The target is a TIGR03759 family integrating conjugative element protein from Pseudomonadota: MRHTATALGLLAALLSTAPQTAIAQQSQAAATNVAPSRERPAPIARSDEDVARDWGLRPEEWTRYRELMQGPLGLSSPNLDPLTALGIEARSDEERRRFAELQVQIEARRVEKLLAYQRAYDAAWQRLAPGMQRVNLPGAGAAAPGMAQAGARTAVFVKDACTSCDETVQRLQAEGANFDIYVVGSRGDDARIREWARRTRIDPAKVRNGHITLNHDAGRWLSLGVQGDLPAVVRQVGGQWQRQR

The starting design is a minibinder of 94 residues: MYRMEAWSFGDILRVKVDLPEQVPGLREVLPNEPPYLIIEFTLEGEVLEISLNGSPRLFERWLAYLSEDQIDEFEDLVEYVVRRALKEYRRQFG

Computed backbone of the complex, before any changes:
């Protein structure tokens, strides 16, 4: 995890002098929760029943949440929401499932509200900031019907420092197969792909004539949703990408 | 490739990336909605925020479903999006 914390590192490595930039994961969330003026409660005379109802909780569940947050869980994680705290300290699998289901329902409703706000935000930008400009991304539009590599060619997903990946590609090349290689983790660095191809002895003539292609993965393996580890040899069958081995 | 739409305003670029629902973890966090990312970043390439369907919190929960290799691949995707959008921005406006 530490060095795949490049997701964290990628976001953090782009920081300027302001260290609170959008770093993914819980450490980022914890940092953004240090807004002390928002922690000072207004004098509010709300009953436990009213607050519990806002969370979809029974009054006794709300009481339990408050008790949990006065104990070790609250000392180590003082900003936990009720459903997370109750789920962590669930007394049965049934209770854990109940709180998980409630949390999903609340998140789904929150997402719907955020989408409505985003549409309003986009509309406000168009009205108030006519200087907003579309940046044309050739080939990224909704109408890219020429993605017709679908169905015909074998795709091989590999990573560097992977003996089985090297063996798979060398076998396919020796068999005279036509295939497209996608290198996961290349970070758009063409030099990495060239070095990988040199080390694995990809035939330059087969690359020049298109029998073998070399590509950055750029998220393609993730987009396919195919189970299993790399290397992956896949083909499109009936409109779906399927692992061949 | 992913379907993407990009906009600029001032020093900020925003790219919407439509995600196929079969991407791991998406059905678990967004069972009934088409998933998409919004990636906001500066002209220097500094990523300011990534959200899933408008929620940075939902984005963080989705990442928890990904393996180390899948997170590495997601970082490839983000790098690709940022580099491509900046390249086209500079060509068109710059």
């Amino acid at each position: 995890m530490r060095h795949t914390a490049t997701a964290l590192g990628l976001l953090a490595a782009l920081l300027s002098t302001a260290p609170q930039t959008a770093i993914a994961q819980q450490s980022q969330a914890a940092a953004t929760n240090v807004a002390p003026s928002r922690e000072r409660p207004a004098p509010i005379a709300r009953s436990d029943e009213d607050v519990a109802r806002d969370w979809g909780l029974r009054p006794e569940e709300w009481t339990r949440y408050r008790e949990l947050m006065q104990g070790p869980l609250g000392l180590s994680s003082p900003n936990l929401d009720p459903l997370t705290a109750l789920g962590i300290e669930a007394r049965s699998d049934e209770e854990r499932r109940r709180f998980a289901e409630l949390q999903v329902q609340i998140e789904a409703r929150r997402v719907e509200k955020l989408l409505a706000y985003q549409r309003a935000y986009d509309a406000a930008w168009q009205r108030l900031a006519p200087g907003m400009q579309r940046v044309n991304l050739p080939g990224a539009g909704a109408a890219a019907p020429g993605m017709a590599q679908a169905g015909a060619r074998t795709a091989v997903f590999v990573k560097d420092a992977c003996t089985s990946c090297d063996e798979t590609v060398q076998r396919l090349q020796a068999e005279g197969a036509n295939f497209d290689i996608y290198v996961v983790g290349s970070r758009g660095d063409d030099a990495r792909i060239r070095e990988w191809a040199r080390r694995t002895r990809i035939d330059p003539a087969k690359v020049r004539n298109g029998h073998i292609t070399l590509n950055h993965d750029a998220g393609r393996w993730l987009s396919l949703g195919v189970q299993g580890d790399l290397p992956a040899v896949v083909r499109q069958v009936g409109g779906q990408w399927q692992r061949q081995r | 490739m992913y379907r993407m739409e990009a906009w600029s305003f001032g020093d900020i670029l925003r790219v919407k990336v439509d995600l196929p629902e079969q991407v791991p973890g998406l059905r678990e966090v967004l069972p009934n909605e088409p998933p998409y990312l919004i990636i906001e970043f500066t002209l220097e390439g500094e990523v300011l925020e990534i959200s899933l369907n408008g929620s940075p919190r939902l984005f963080e929960r989705w990442l928890a479903y990904l393996s180390e290799d899948q997170i590495d691949e997601f970082e490839d995707l983000v790098e690709y999006v940022v580099r491509r959008a900046l390249k086209e921005y500079r060509r068109q406006f710059g």

The site has three main parts. Target loop residues 129–141 run alongside the binder's first strand, the segment from V184 to G188 faces its second helix, and the stretch from D217 to L224 meets that helix and nearby binder loops. All structures here are predicted, and every binding outcome is computed from them rather than measured. Each variant is compared with the reference, the best design up to that point.

## Variant 1: A85V

Binder A85, in the second helix, grazes target V135 and L137. Valine is predicted to be neutral, and the starting design remains the reference. V85 rests against target L137 while binder M4 loses its contact there, so one hydrophobic contact may simply replace another.

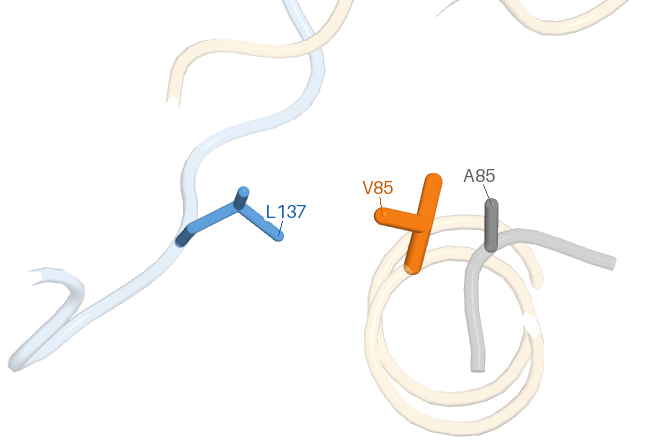
A85V beside target L137, with the old side chain in gray, the new one in orange and the target in blue. Here and below, any dashes link polar atoms that lie close in one sampled model; the text goes by what most predictions agree on, which may be fewer bonds.

## Variant 2: I71R

Binder I71, also in the second helix, has no lasting contact with the target. Arginine is predicted to boost binding, and this variant becomes the reference. R71 makes no lasting contact either, but the binder repositions, and its E73 leaves target V184, the L222 backbone and the like-charged D217. Reduced repulsion may contribute, though the contacts offer no direct explanation.

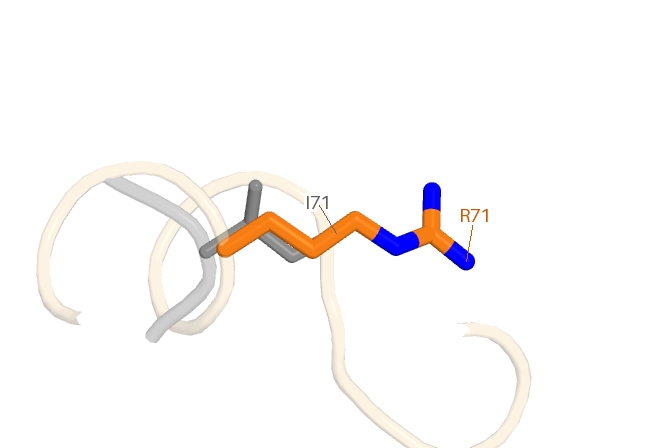
I71R, with the old binder laid onto the new pose and no target residue near enough to draw.

## Variant 3: E79R

On the second helix, binder E79 lies against target R187. Reversing its charge is predicted to be harmless but brings no gain, so the change is not kept. R79 still touches R187, while binder D72 loses its bonds to that arginine and binder D76 and R83 gain hydrogen bonds to the nearby target backbone. These effects may roughly cancel.

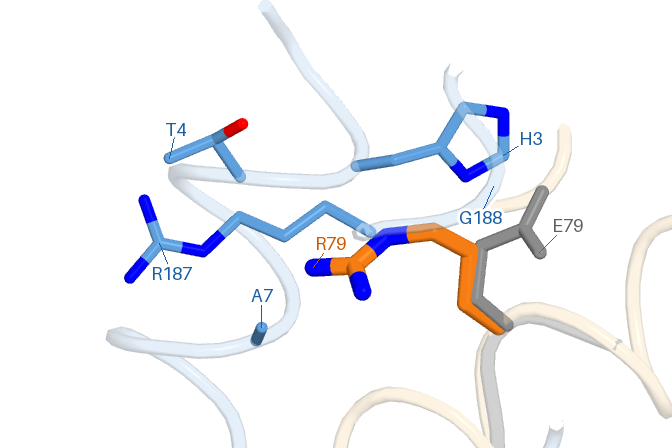
E79R with target R187 and G188, the old binder superimposed on the new pose.

## Variant 4: E40I

Binder E40 sits in the third strand and does not consistently reach the target. With isoleucine, computed binding goes down, and E40 stays. I40 is likewise out of contact, and although binder E73 gains interactions with target V184 and L222, the contacts do not explain the loss.

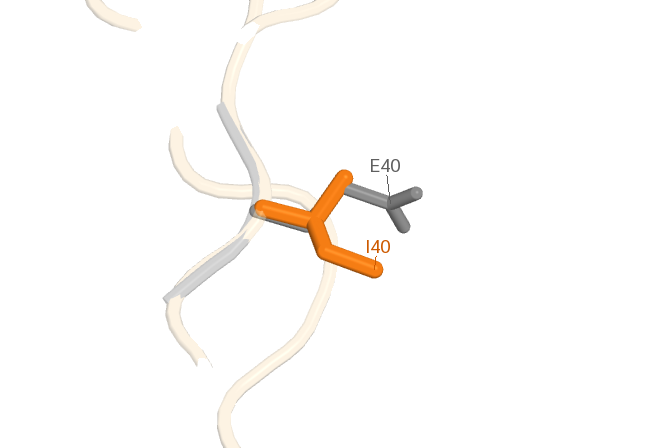
E40I, with the old binder overlaid on the new pose and no target residue within drawing range.

## Variant 5: V23Y

The binder loop residue V23 nestles against target L222 and S223. Tyrosine is predicted to diminish binding sharply and is set aside. It touches the same residues, but binder Q22 loses its hydrogen bond to target S223, binder F74 leaves target L222, and binder D72 loses its salt bridge to target R187. The ring is probably too bulky to fit without moving the binder.

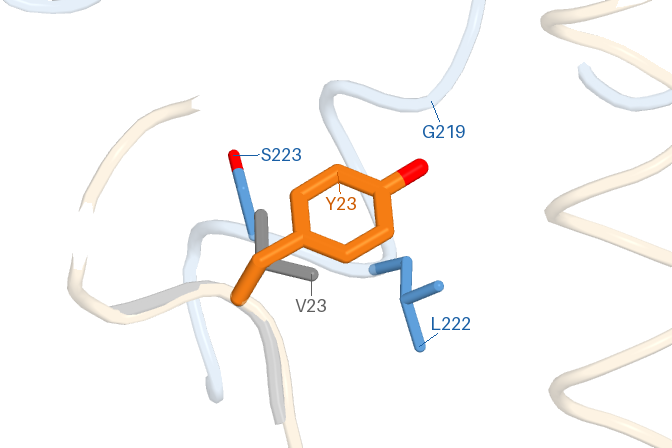
V23Y with target G219, L222 and S223, the old binder laid onto the new pose.

## Variant 6: E5L

In the first strand, binder E5 only brushes target L137. Leucine is predicted to be deleterious, leaving the reference unchanged. L5 meets target R134, while binder W7 loses contact with both Q133 and R134. The new contact seems to come at the expense of the neighboring tryptophan.

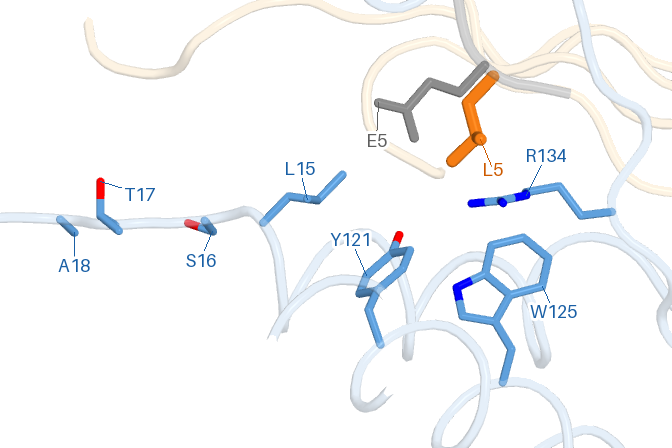
E5L among target residues including Y121, W125 and R134.

## Variant 7: D72Q

Binder D72, in the second helix, holds target R187 through a salt bridge and a backbone hydrogen bond. Computed binding goes down steeply with glutamine, so aspartate is retained. Q72 has no persistent partner, and binder D76 loses its hydrogen bond to the R187 backbone. A new salt bridge from binder E79 to R187 does not compensate, suggesting that the placement of the negative charge matters.

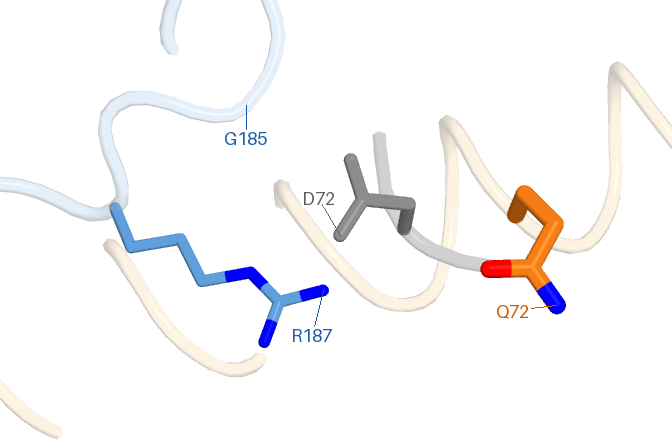
D72Q beside target G185 and R187.

## Variant 8: D76R

One helical turn along, binder D76 forms hydrogen bonds to the backbone of target G185 and R187 and a salt bridge with R187, despite lying near the target's acidic D217. Arginine is predicted to be very harmful and is not adopted. The binder can no longer be placed reliably, so its new contacts are unknown. A long cation would plausibly repel R187 and could not accept hydrogen bonds from backbone amides as a carboxylate can.

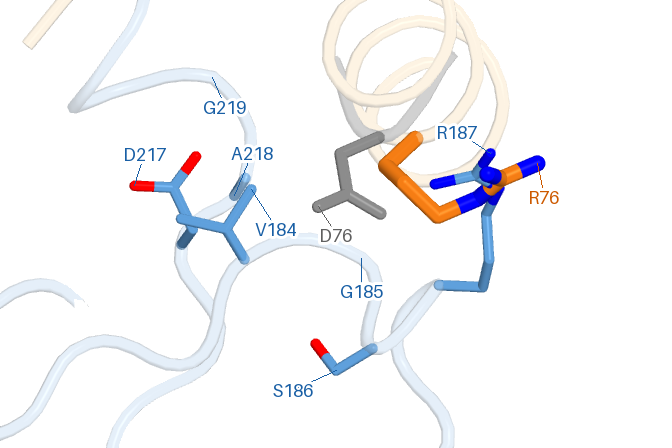
D76R laid onto the earlier design's pose, with target V184 through R187 and D217 through G219.

## Variant 9: P24V

Binder P24 leans on target L222 from a loop. Valine leaves computed binding about level, and the reference stands. V24 only skims L222 and binder F74 loses it, but binder W62 now reaches it. The binder appears able to surround this leucine in more than one way.

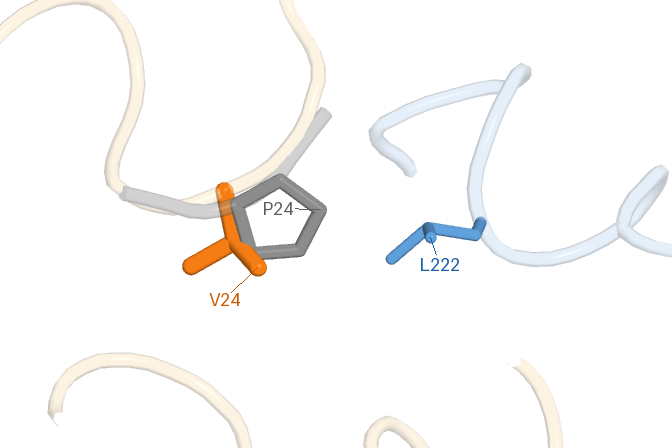
P24V next to target L222, the old binder superimposed on the new pose.

## Variant 10: E5M

This change puts methionine in place of binder E5, the strand residue that lightly touches target L137. It is predicted to diminish binding and is dropped. M5 lies against target R134, while binder W7 parts from target Q133 and binder M4 from target L137. A flexible nonpolar chain apparently disturbs the strand's contacts much as leucine does.

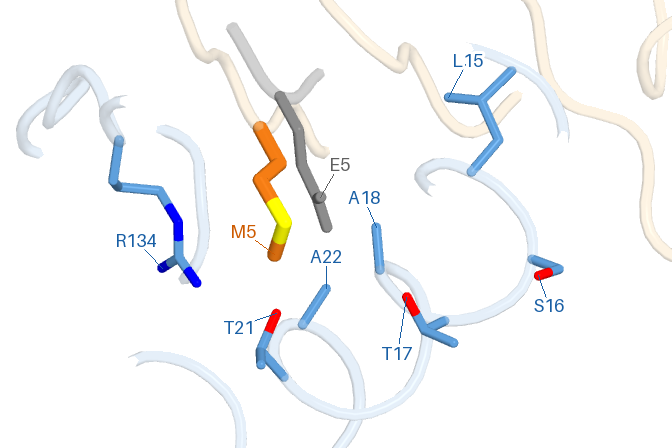
E5M with target residues including L15 through A18 and R134.

## Variant 11: S8K

Binder S8, in the first strand, pairs with target Q133 through a hydrogen bond between their backbones. Lysine is predicted to be harmful, so serine stays. The bond survives a change in the binder's placement, and the contacts give no clear cause. One possibility is that positive charge is unwelcome near the target loop bearing R134.

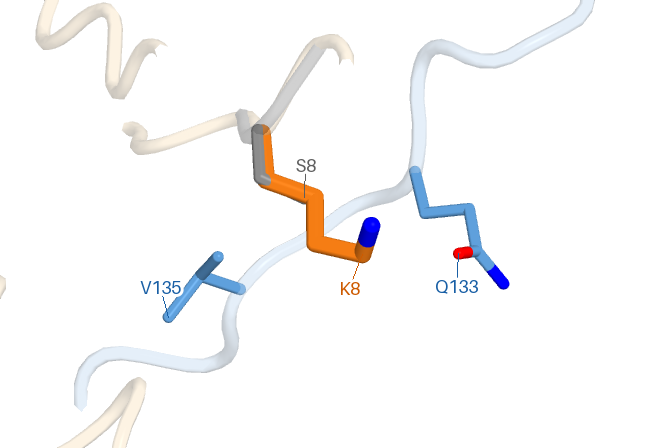
S8K with target Q133 and V135, the old binder overlaid on the new pose.

## Variant 12: E5F

Here an aromatic ring replaces binder E5 and its glancing contact with target L137. Computed binding goes down, and the change is not carried forward. F5 reaches target Y121, W125 and R134, yet binder W7 loses Q133 and R134.

Leucine, methionine and phenylalanine all engage target R134 and all cost W7 its contact with Q133, which may account for their shared outcome. Each also removes a negative charge that could complement R134 from a distance.

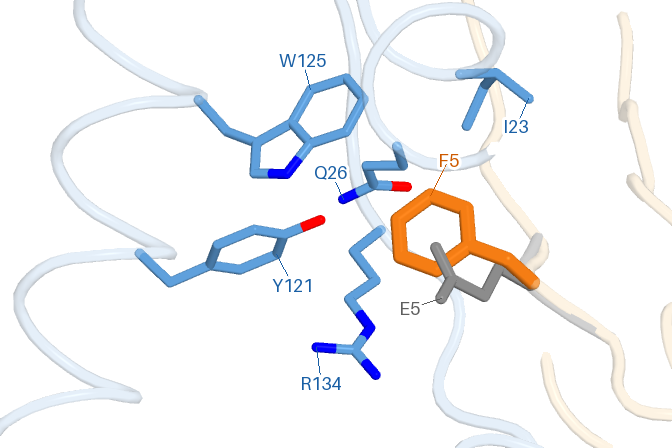
E5F with target Y121, W125 and R134, the old binder laid onto the new pose.

## Variant 13: E73S

In the reference, binder E73 on the second helix touches target W221 and forms a hydrogen bond with it. Serine is predicted to boost binding greatly, making I71R/E73S the reference. S73 forms hydrogen bonds with target D217 and the backbone of W221 and L222, and fits against both of the latter residues. Binder W62 and L66 close in on L222, while binder P24 moves from it to target G225.

The likely reason combines size and charge. A small neutral hydroxyl can partner D217 where a carboxylate would be repelled, and it leaves room for hydrophobic neighbors to gather around L222.

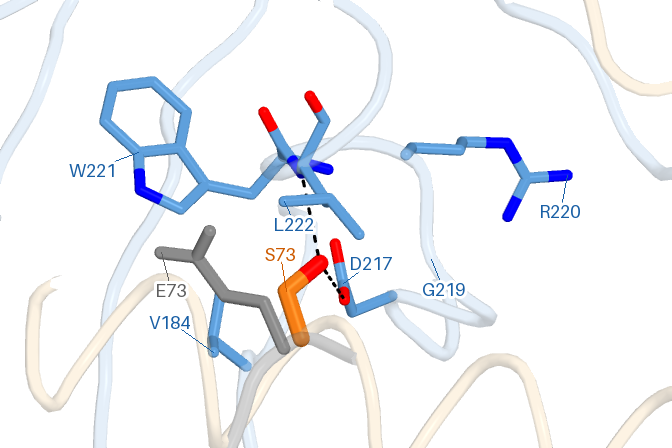
E73S with target V184, D217, W221 and L222, the old binder superimposed on the new pose.

## Variant 14: E79R

In the new reference, binder E79 still rests against target R187. Arginine is predicted to be neutral in this background too, and is not kept. R79 preserves the contact as the binder adjusts, which suggests that it depends little on charge.

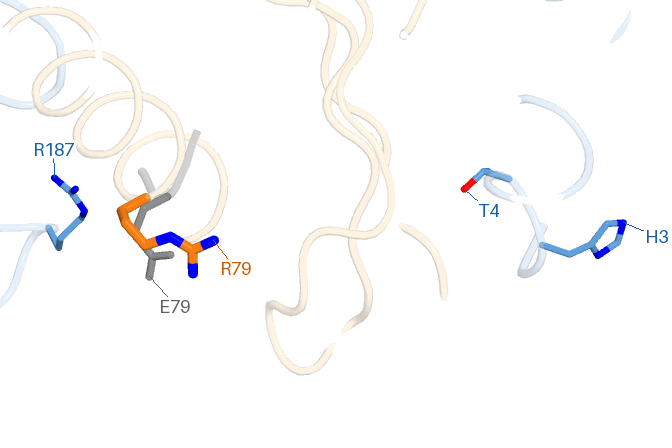
E79R near target H3, T4 and R187.

## Variant 15: E79F

Phenylalanine now replaces binder E79 alongside target R187. Computed binding is essentially unchanged, as is the reference. F79 also lies against R187, so acidic, basic and aromatic side chains all seem to offer an adequate surface here.

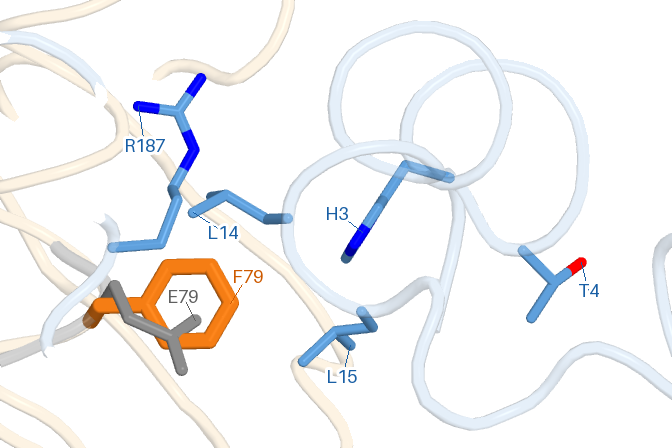
E79F with target H3, T4, L14, L15 and R187.

## What the target favors

The best design carries I71R/E73S and is predicted to bind far better than the start, with a confidently modelled interface: MYRMEAWSFGDILRVKVDLPEQVPGLREVLPNEPPYLIIEFTLEGEVLEISLNGSPRLFERWLAYLSEDQRDSFEDLVEYVVRRALKEYRRQFG

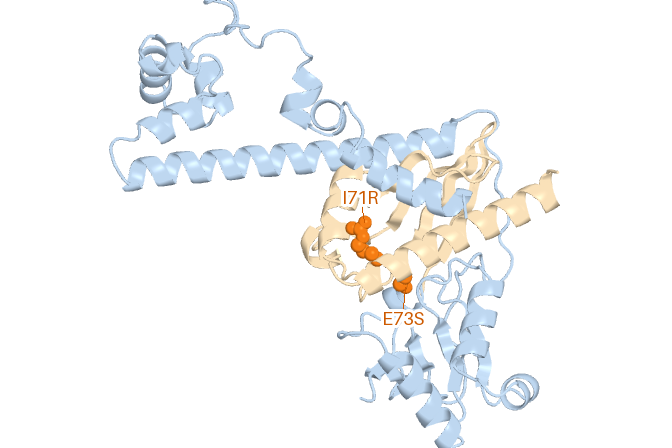
The whole final complex, with the target in pale blue, the binder in pale orange and the I71R/E73S side chains as orange spheres.

On the binder's second helix, the predictions favor aspartates at 72 and 76 to hold target R187 and the backbone around it. Between them, position 73 does best with a small, uncharged hydrogen-bonding residue, serine, facing target D217, W221 and L222. Arginine is preferred to isoleucine at 71, apparently for an indirect reason. Binder V23, W62, L66 and F74 give target L222 a hydrophobic surround, while the first strand pairs with the target backbone through M4, A6 and S8 and lays W7 along target M132 through R134.

The predictions argue against glutamine at binder position 72, positive charge at 76 or 8, a bulky ring at 23, and nonpolar replacements for E5 or E40, even where these add contacts. Binder positions 24, 79 and 85 accept the changes tried with little effect on computed binding.